Biochemist: The target is a Rhodococcus metalloregulator, a transcription factor of the ArsR/SmtB family: MAETFIRYLVDDLDGDPITDNAQRVEFSFRGIDYRIDLRQSNADTFESVMTPFIDAADAATNRQKNPRHARRSQCTHPPDPEAFSRCDIGLWRTRFEAMADPNRLRILHCLSTGPMRVTDLALATGMTVTAISHAVRKLRDRKIVSRTKNGRNMHYQLDDTSVRTLLHRQRAAATNDSLF

The starting design is a 73-residue minibinder: SLRRALARFRREFARFKRKNPEQFRRLKAILRASISLGNFMPALRRFFKTNRGIGRADYRRFRRALRRVLRAQ

A model of the two together, with the target as the first chain:
């Protein structure tokens, strides 16, 4: 109680007591959230320092929204937050839901190394054939995985490029290839 | 040494490929898929247990060679 209450009364930047209205400032930088308690003068200084960056960021956002001056914005970049707001939130929801289940995620990891049939997926994962078949059906219904006839056998493969890219970045380096 | 252990494992893999070419393709795919899952040894055991037409001597040679690789790391 007292120690927590005193921290609200102390400026976090300089350690001096706050004798006016304490300003709680929240900001994020490079994906990390910060919270700081400042006296009015230090909060005003923080705002003044940040204002040029905020103004430049707003101007950059406005140039993106007004293509007459920007000559035509290119949408060829890798996915970014603005791409989510403009493209397919529903597809990304489907991808995350598919990957949230541990068994489906294990199967997707296996298929990221190449096409496999259900019995070989069962051997690789230790799951039952019934559990594999059930999980693969859910992935097929979401169009993340497809099946192809290869000779007399049905093979399943990972079709979704976004899921393949995420799993490729997560997967360990080329140790597998050195064994084979 | 790791180099010698890998060479021994590769010799066993080549011997298996020569004797069982279709089963070799399956084994290679299964083991590649299982490494990142931490399932390599259990997947090897399951493969040979399920494929009883392949001699248990082949499984024991693979297991021994693979354990030497893992100890050498």
């Amino acid at each position: 109680m007292a120690e927590t209450f005193i921290r609200y009364l102390v400026d976090d930047l300089d350690g001096d007591p706050i004798t006016d209205n304490a300003q709680r400032v929240e900001f994020s930088f490079r994906g990390i959230d910060y919270r700081i308690d400042l006296r009015q003068s230090n909060a005003d200084t923080f705002e003044s320092v940040m204002t040029p960056f905020i103004d430049a960021a707003d101007a950059a956002t406005n140039r993106q929204k007004n293509p007459r001056h920007a000559r035509r914005s290119q949408c060829t970049h890798p996915p970014d937050p603005e791409a989510f707001s403009r493209c397919d939130i529903g597809l990304w929801r489907t991808r995350f839901e598919a990957m949230a289940d541990p068994n489906r995620l294990r199967i997707l990891h296996c298929l990221s190394t190449g096409p496999m049939r259900v019995t070989d997926l069962a051997l690789a994962t230790g799951m039952t054939v019934t559990a594999i078949s059930h999980a693969v059906r859910k992935l097929r219904d979401r169009k993340i995985v497809s099946r192809t006839k290869n000779g007399r056998n049905m093979h399943y493969q990972l079709d979704d490029t976004s899921v393949r890219t995420l799993l490729h970045r997560q997967r360990a380096a080329a140790t597998n290839d050195s064994l084979f | 040494s790791l180099r010698r252990a890998l060479a021994r494992f590769r010799r066993e893999f080549a011997r298996f490929k020569r004797k069982n070419p279709e089963q070799f393709r399956r084994l290679k795919a299964i083991l590649r898929a299982s490494i990142s899952l931490g399932n390599f040894m259990p997947a090897l055991r399951r493969f040979f247990k399920t494929n009883r037409g392949i001699g248990r001597a082949d499984y024991r040679r693979f297991r021994r060679a693979l354990r030497r690789v893992l100890r050498a790391q």

How does it sit?

Structural biologist: All structures and binding effects here are computed, not measured. The binder's second helix lays Ile30 against target Asp120, Leu123 and Ala124, while its Arg26 forms a salt bridge with Asp120. From the third helix, Arg46 hydrogen-bonds to the backbone of target Leu123. Binder Phe13, Lys28, Leu31 and Phe40 gather around the target's last two residues, Leu179 and Phe180.

Biochemist: Call the best design so far the template. Does Arg26Lys+Val69Ala compromise recognition of the target?

Structural biologist: Yes, predicted recognition is compromised, so the template stays. Lys26 loses arginine's salt bridge to target Asp120 and its packing against target Arg117, yet remains near that positive charge. In the fourth helix, Ala69 gives up a faint contact with target Leu179. The lost bridge seems the likelier cause, but the changes are not separated.

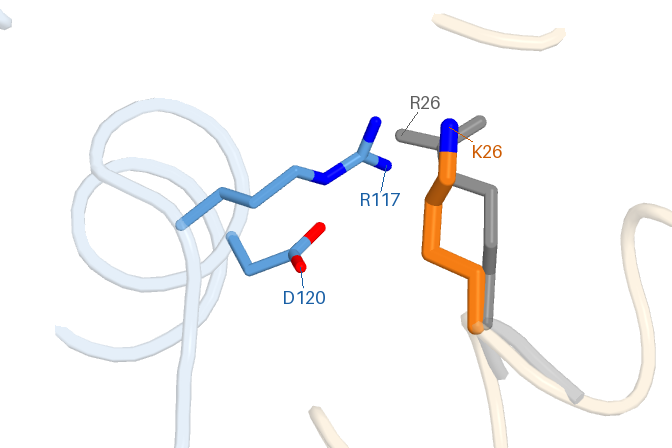
Arg26Lys near target Arg117 and Asp120, with the old side chain gray, the new one orange and target residues blue. Throughout, dashed lines are the polar contacts of just the one model drawn; the discussion ignores those that don't recur across predictions.

Biochemist: Does the Asn39Glu+Thr50Ala mutant bind more tightly than the template?

Structural biologist: Yes, more tightly by prediction, and it becomes the template. Both positions lie in the third helix. Asn39 has no stable partner, whereas Glu39 pairs with target Arg106; residue 50 only grazes target Leu123 either way. The new charge pair plausibly helps, though the binder also shifts, bringing its Leu6 onto target Leu179 and its Arg32 onto target Phe180.

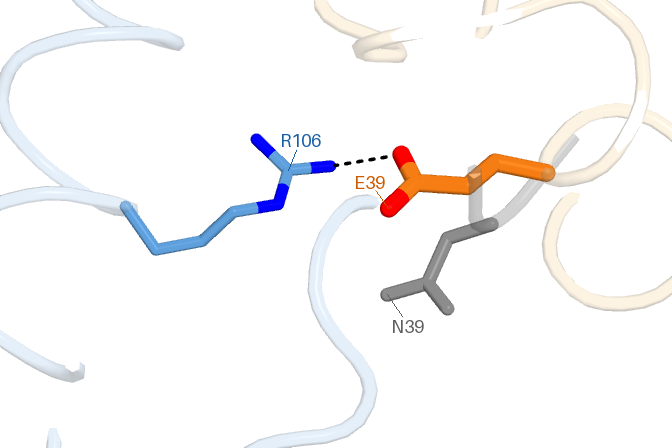
Asn39Glu beside target Arg106.

Biochemist: Could Ile35Ala+Phe40Leu give the binder a tighter hold?

Structural biologist: No, the modelled hold is far looser. Loop residue Ile35 rests on target Arg106 and His109, and Phe40 on target Asn176, Leu179 and Phe180. With both made smaller, the binder moves: Ala35 makes only glancing contacts, and Leu40 meets target Ile6 instead. The lost bulk probably helps seat the template.

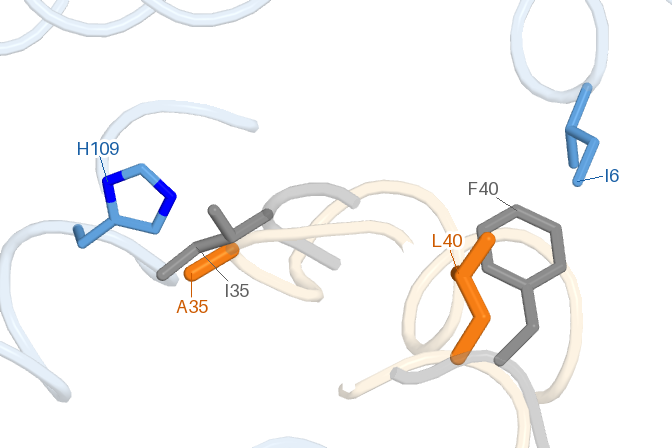
Ile35Ala+Phe40Leu with target Ile6 and His109.

Biochemist: Frankly, is Arg26Pro+Ile30Leu bad news for binding?

Structural biologist: Yes, predicted binding suffers badly. No reliable placement emerges, so the new contacts are unknown. Proline cannot replace the salt bridge to target Asp120 and may distort the second helix, while leucine may fit Ile30's patch around target Leu123 less well.

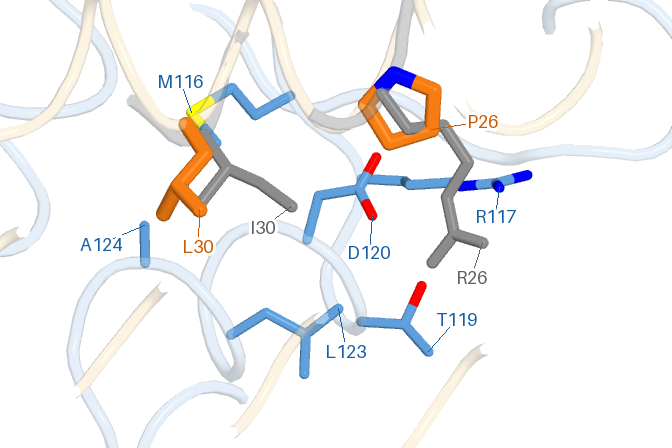
Arg26Pro+Ile30Leu overlaid on the template's pose, near target Arg117, Asp120, Leu123 and Ala124.

Biochemist: Does the Phe40Tyr mutant lose affinity?

Structural biologist: No, computed affinity is about preserved, and the template keeps Phe40. Tyrosine's ring still lies against target Asn176 and Leu179, adding a hydrogen bond to Asn176 but leaving target Phe180. The gain and loss may cancel.

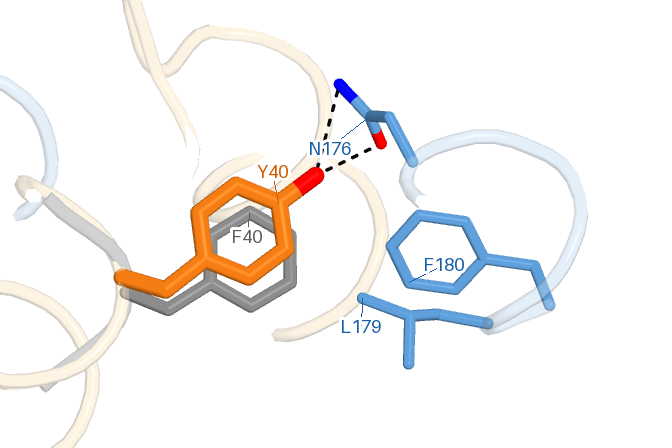
Phe40Tyr among target Asn176, Leu179 and Phe180.

Biochemist: Is binding diminished in the Leu6Ala mutant?

Structural biologist: No, it is predicted to be enhanced, and the change is carried forward. This first-helix position goes from packing against target Leu179 to just brushing it. Meanwhile binder Val69 settles onto Leu179, and binder Leu37 onto target Thr175. A smaller side chain may let other parts of the binder sit closer.

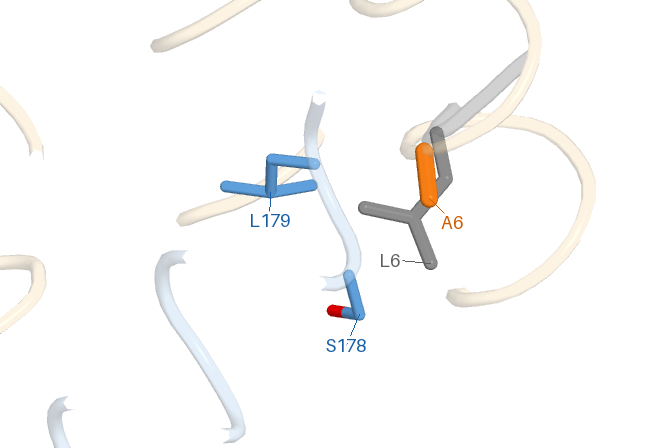
Leu6Ala near target Ser178 and Leu179.

Biochemist: Does Phe9Tyr+Phe13Val compromise recognition?

Structural biologist: Yes, severely, according to the prediction. In the first helix, Tyr9 keeps phenylalanine's contact with target Leu179 and adds a hydrogen bond to its backbone, but Val13 no longer reaches target Phe180. The binder shifts, and its Arg10 loses a hydrogen bond to the backbone of target Ser178. Valine may be too short, though either change could contribute.

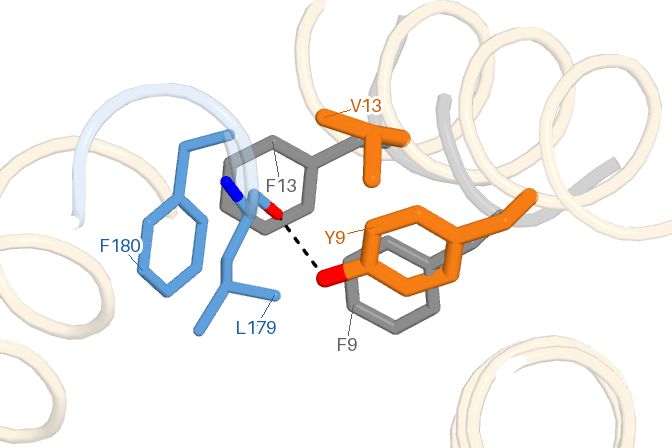
Phe9Tyr+Phe13Val with target Leu179 and Phe180.

Biochemist: Does Leu37Pro+Glu39Arg bind more tightly than the template?

Structural biologist: No, it is expected to bind far less tightly. Pro37 still contacts target Thr175, as leucine does, but Arg39 loses the salt bridge to target Arg106 and finds no lasting partner. A positive charge likely suits that spot poorly, and proline may also strain the third helix.

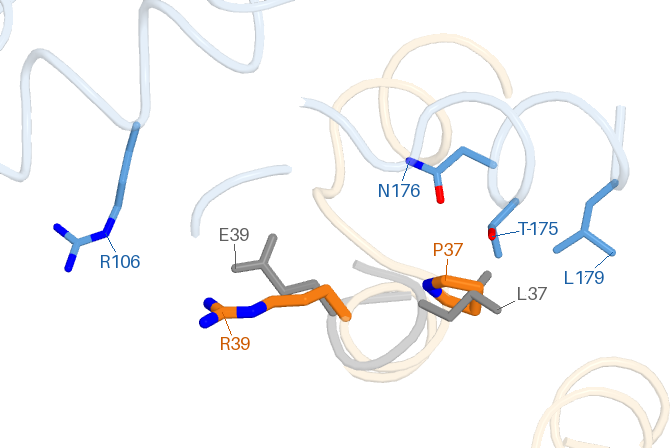
Leu37Pro+Glu39Arg with target Arg106, Thr175, Asn176 and Leu179.

Biochemist: Could Phe13Met tighten the hold?

Structural biologist: No, the predicted hold stays similar, so Phe13 remains. Methionine lies against target Phe180 as phenylalanine does, suggesting that a long hydrophobic side chain can serve here without an aromatic ring.

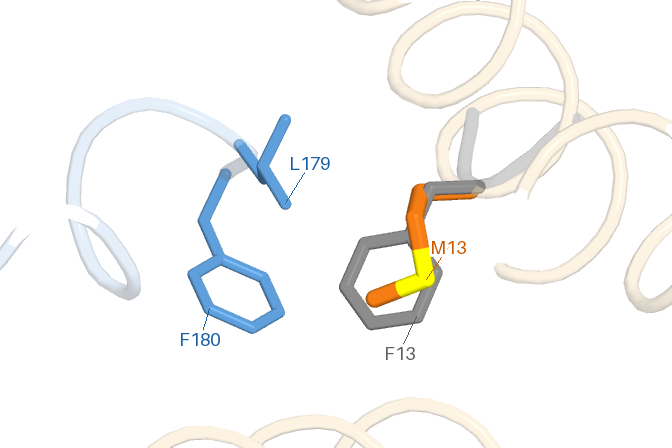
Phe13Met beside target Leu179 and Phe180.

Biochemist: Is Phe13Leu+Arg46Tyr bad news for binding?

Structural biologist: Yes, computed binding suffers greatly, and the mutant cannot be placed with confidence. In the template, Arg46 hydrogen-bonds to the backbones of target Leu123 and Ala124, an arrangement tyrosine is unlikely to reproduce. Leu13 might also cover target Phe180 less well, so the blame cannot be assigned.

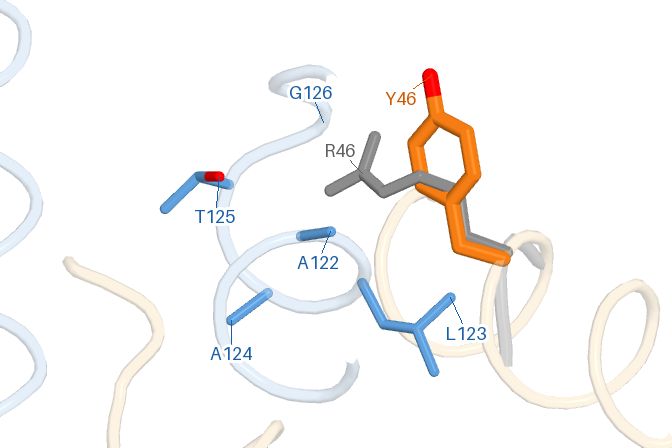
Arg46Tyr overlaid on the template's pose, beside target Ala122 through Gly126.

Biochemist: Does the Ala29Ile mutant lose affinity?

Structural biologist: Yes, predicted affinity drops. Ala29, in the second helix, only skims target Met116, whereas isoleucine packs against it. That looks like a good hydrophobic match, so the contacts do not explain the loss.

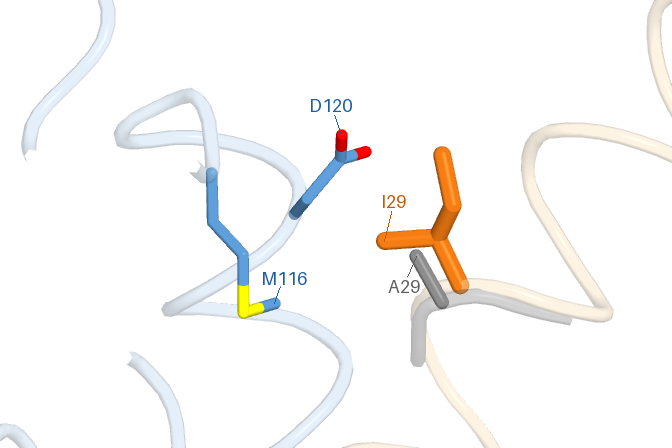
Ala29Ile near target Met116 and Asp120.

Biochemist: Is binding diminished with Phe9Tyr+Phe13Trp?

Structural biologist: Yes, modelled binding is diminished. The binder adopts a different pose, and these positions leave target Leu179 and Phe180 for the other end of the target's chain. Binder Tyr9 meets target Phe5 and Leu9, and binder Trp13 meets target Leu9 and Val10. Perhaps the larger pair fits the original site poorly.

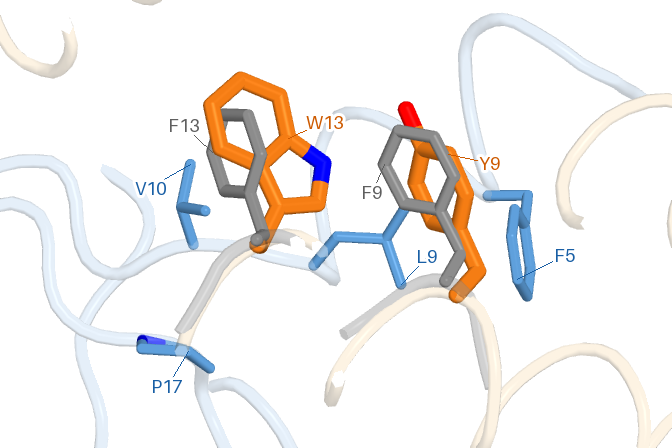
Phe9Tyr+Phe13Trp with target Phe5, Leu9, Val10 and Pro17.

Biochemist: Does Arg26Tyr+Arg46Asn compromise recognition?

Structural biologist: Yes, predicted recognition is heavily compromised, with no dependable pose to inspect. Tyrosine lacks the charge that pairs binder Arg26 with target Asp120, and asparagine probably lacks Arg46's reach to the target backbone. Together they may release two anchors on the same target helix.

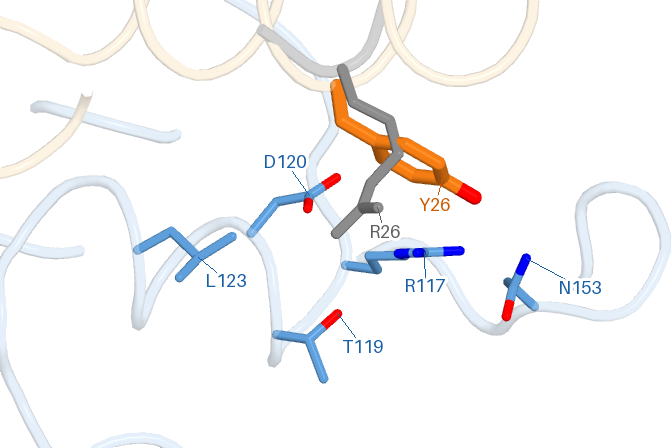
Arg26Tyr overlaid on the template's pose, near target Arg117, Thr119, Asp120 and Leu123.

Biochemist: Does the Phe62Leu mutant bind more tightly?

Structural biologist: No, about as tightly in the prediction, and the template stays. Neither side chain at this fourth-helix position steadily engages the target, which may explain the tolerance. Binder Leu37 loses its contact with target Thr175 at no evident cost.

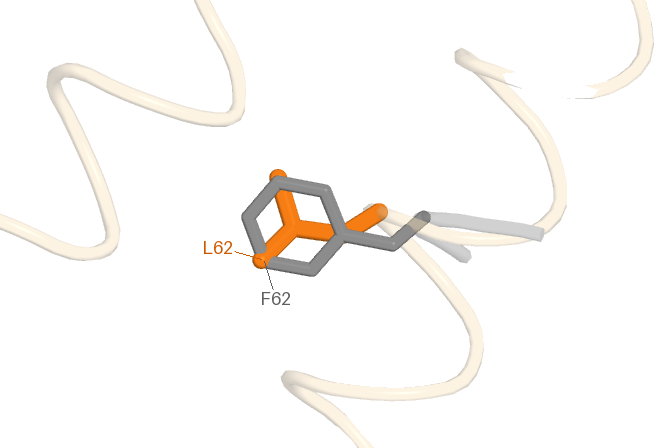
Phe62Leu, with no target residue close enough to draw.

Biochemist: Could Ala29Phe+Ser34Glu give a tighter hold?

Structural biologist: No, the expected hold is far looser, and the placement is uncertain. In the template, Ala29 sits by target Met116, and the backbone of loop residue Ser34 hydrogen-bonds to target Asn176. Either larger side chain might crowd the interface, and glutamate adds a charge that could be costly to bury.

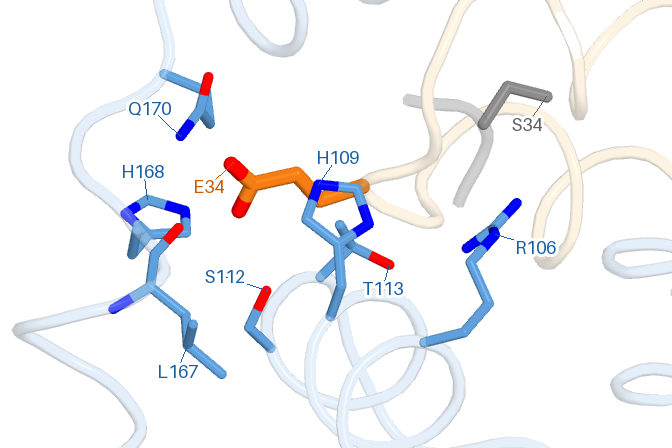
Ser34Glu overlaid on the template's pose, near target Arg106, His109, Ser112 and Thr113.

Biochemist: Is Ile35Leu+Ile54Leu bad news for binding?

Structural biologist: No, good news: predicted binding rises, and this becomes the template. Both are loop positions. Leu35 keeps isoleucine's contacts with target Arg106 and His109, while residue 54 has no steady partner before or after. Binder Arg26 gains packing against target Asp120, and binder Leu37 leaves target Thr175. A subtle improvement in fit is possible, but the contacts do not show which change matters.

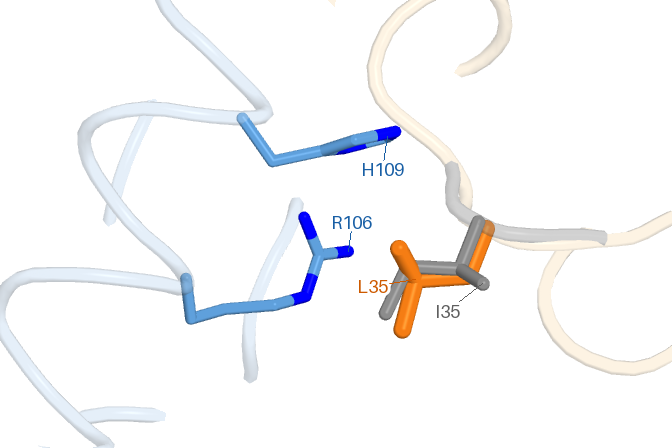
Ile35Leu beside target Arg106 and His109.

Biochemist: Which design is best overall?

Structural biologist: The one carrying Leu6Ala+Ile35Leu+Asn39Glu+Thr50Ala+Ile54Leu. Its interface is confidently modelled, and its predicted binding is far better than the starting design's. Its sequence is: SLRRAAARFRREFARFKRKNPEQFRRLKAILRASLSLGEFMPALRRFFKANRGLGRADYRRFRRALRRVLRAQ

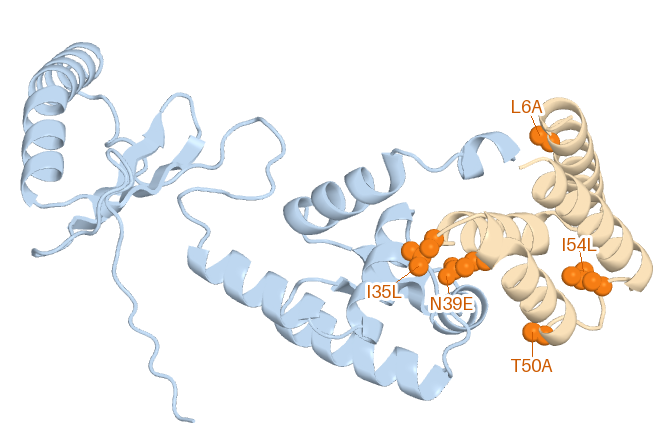
The whole final complex, with the target pale blue, the binder pale orange and side chains that differ from the start as orange spheres.

Biochemist: What does this target want from a binder?

Structural biologist: The predictions favor a hydrophobic cradle for target Leu179 and Phe180, built from binder Phe9, Phe13, Leu31, Phe40 and Val69, with Arg10 bonding to the neighboring target backbone. Methionine is tolerated at 13 and tyrosine at 40, while alanine does better than leucine at 6.

They also favor well-placed charges on the binder: Arg26 for target Asp120, Glu39 for target Arg106, and Arg46 for the backbone of target Leu123 and Ala124. Alongside these, binder Ile30 covers the patch around target Leu123, and binder Leu35 rests on target Arg106 and His109.

They argue against replacing Arg26 or Arg46, reversing the charge at 39, shrinking 35 and 40 together, pairing Tyr9 with valine or tryptophan at 13, or putting proline in the contacting helices. Those warnings come from paired changes, so each residue's share is an inference. The case for keeping binder position 29 small is more direct, since isoleucine alone weakens predicted binding despite adding contact.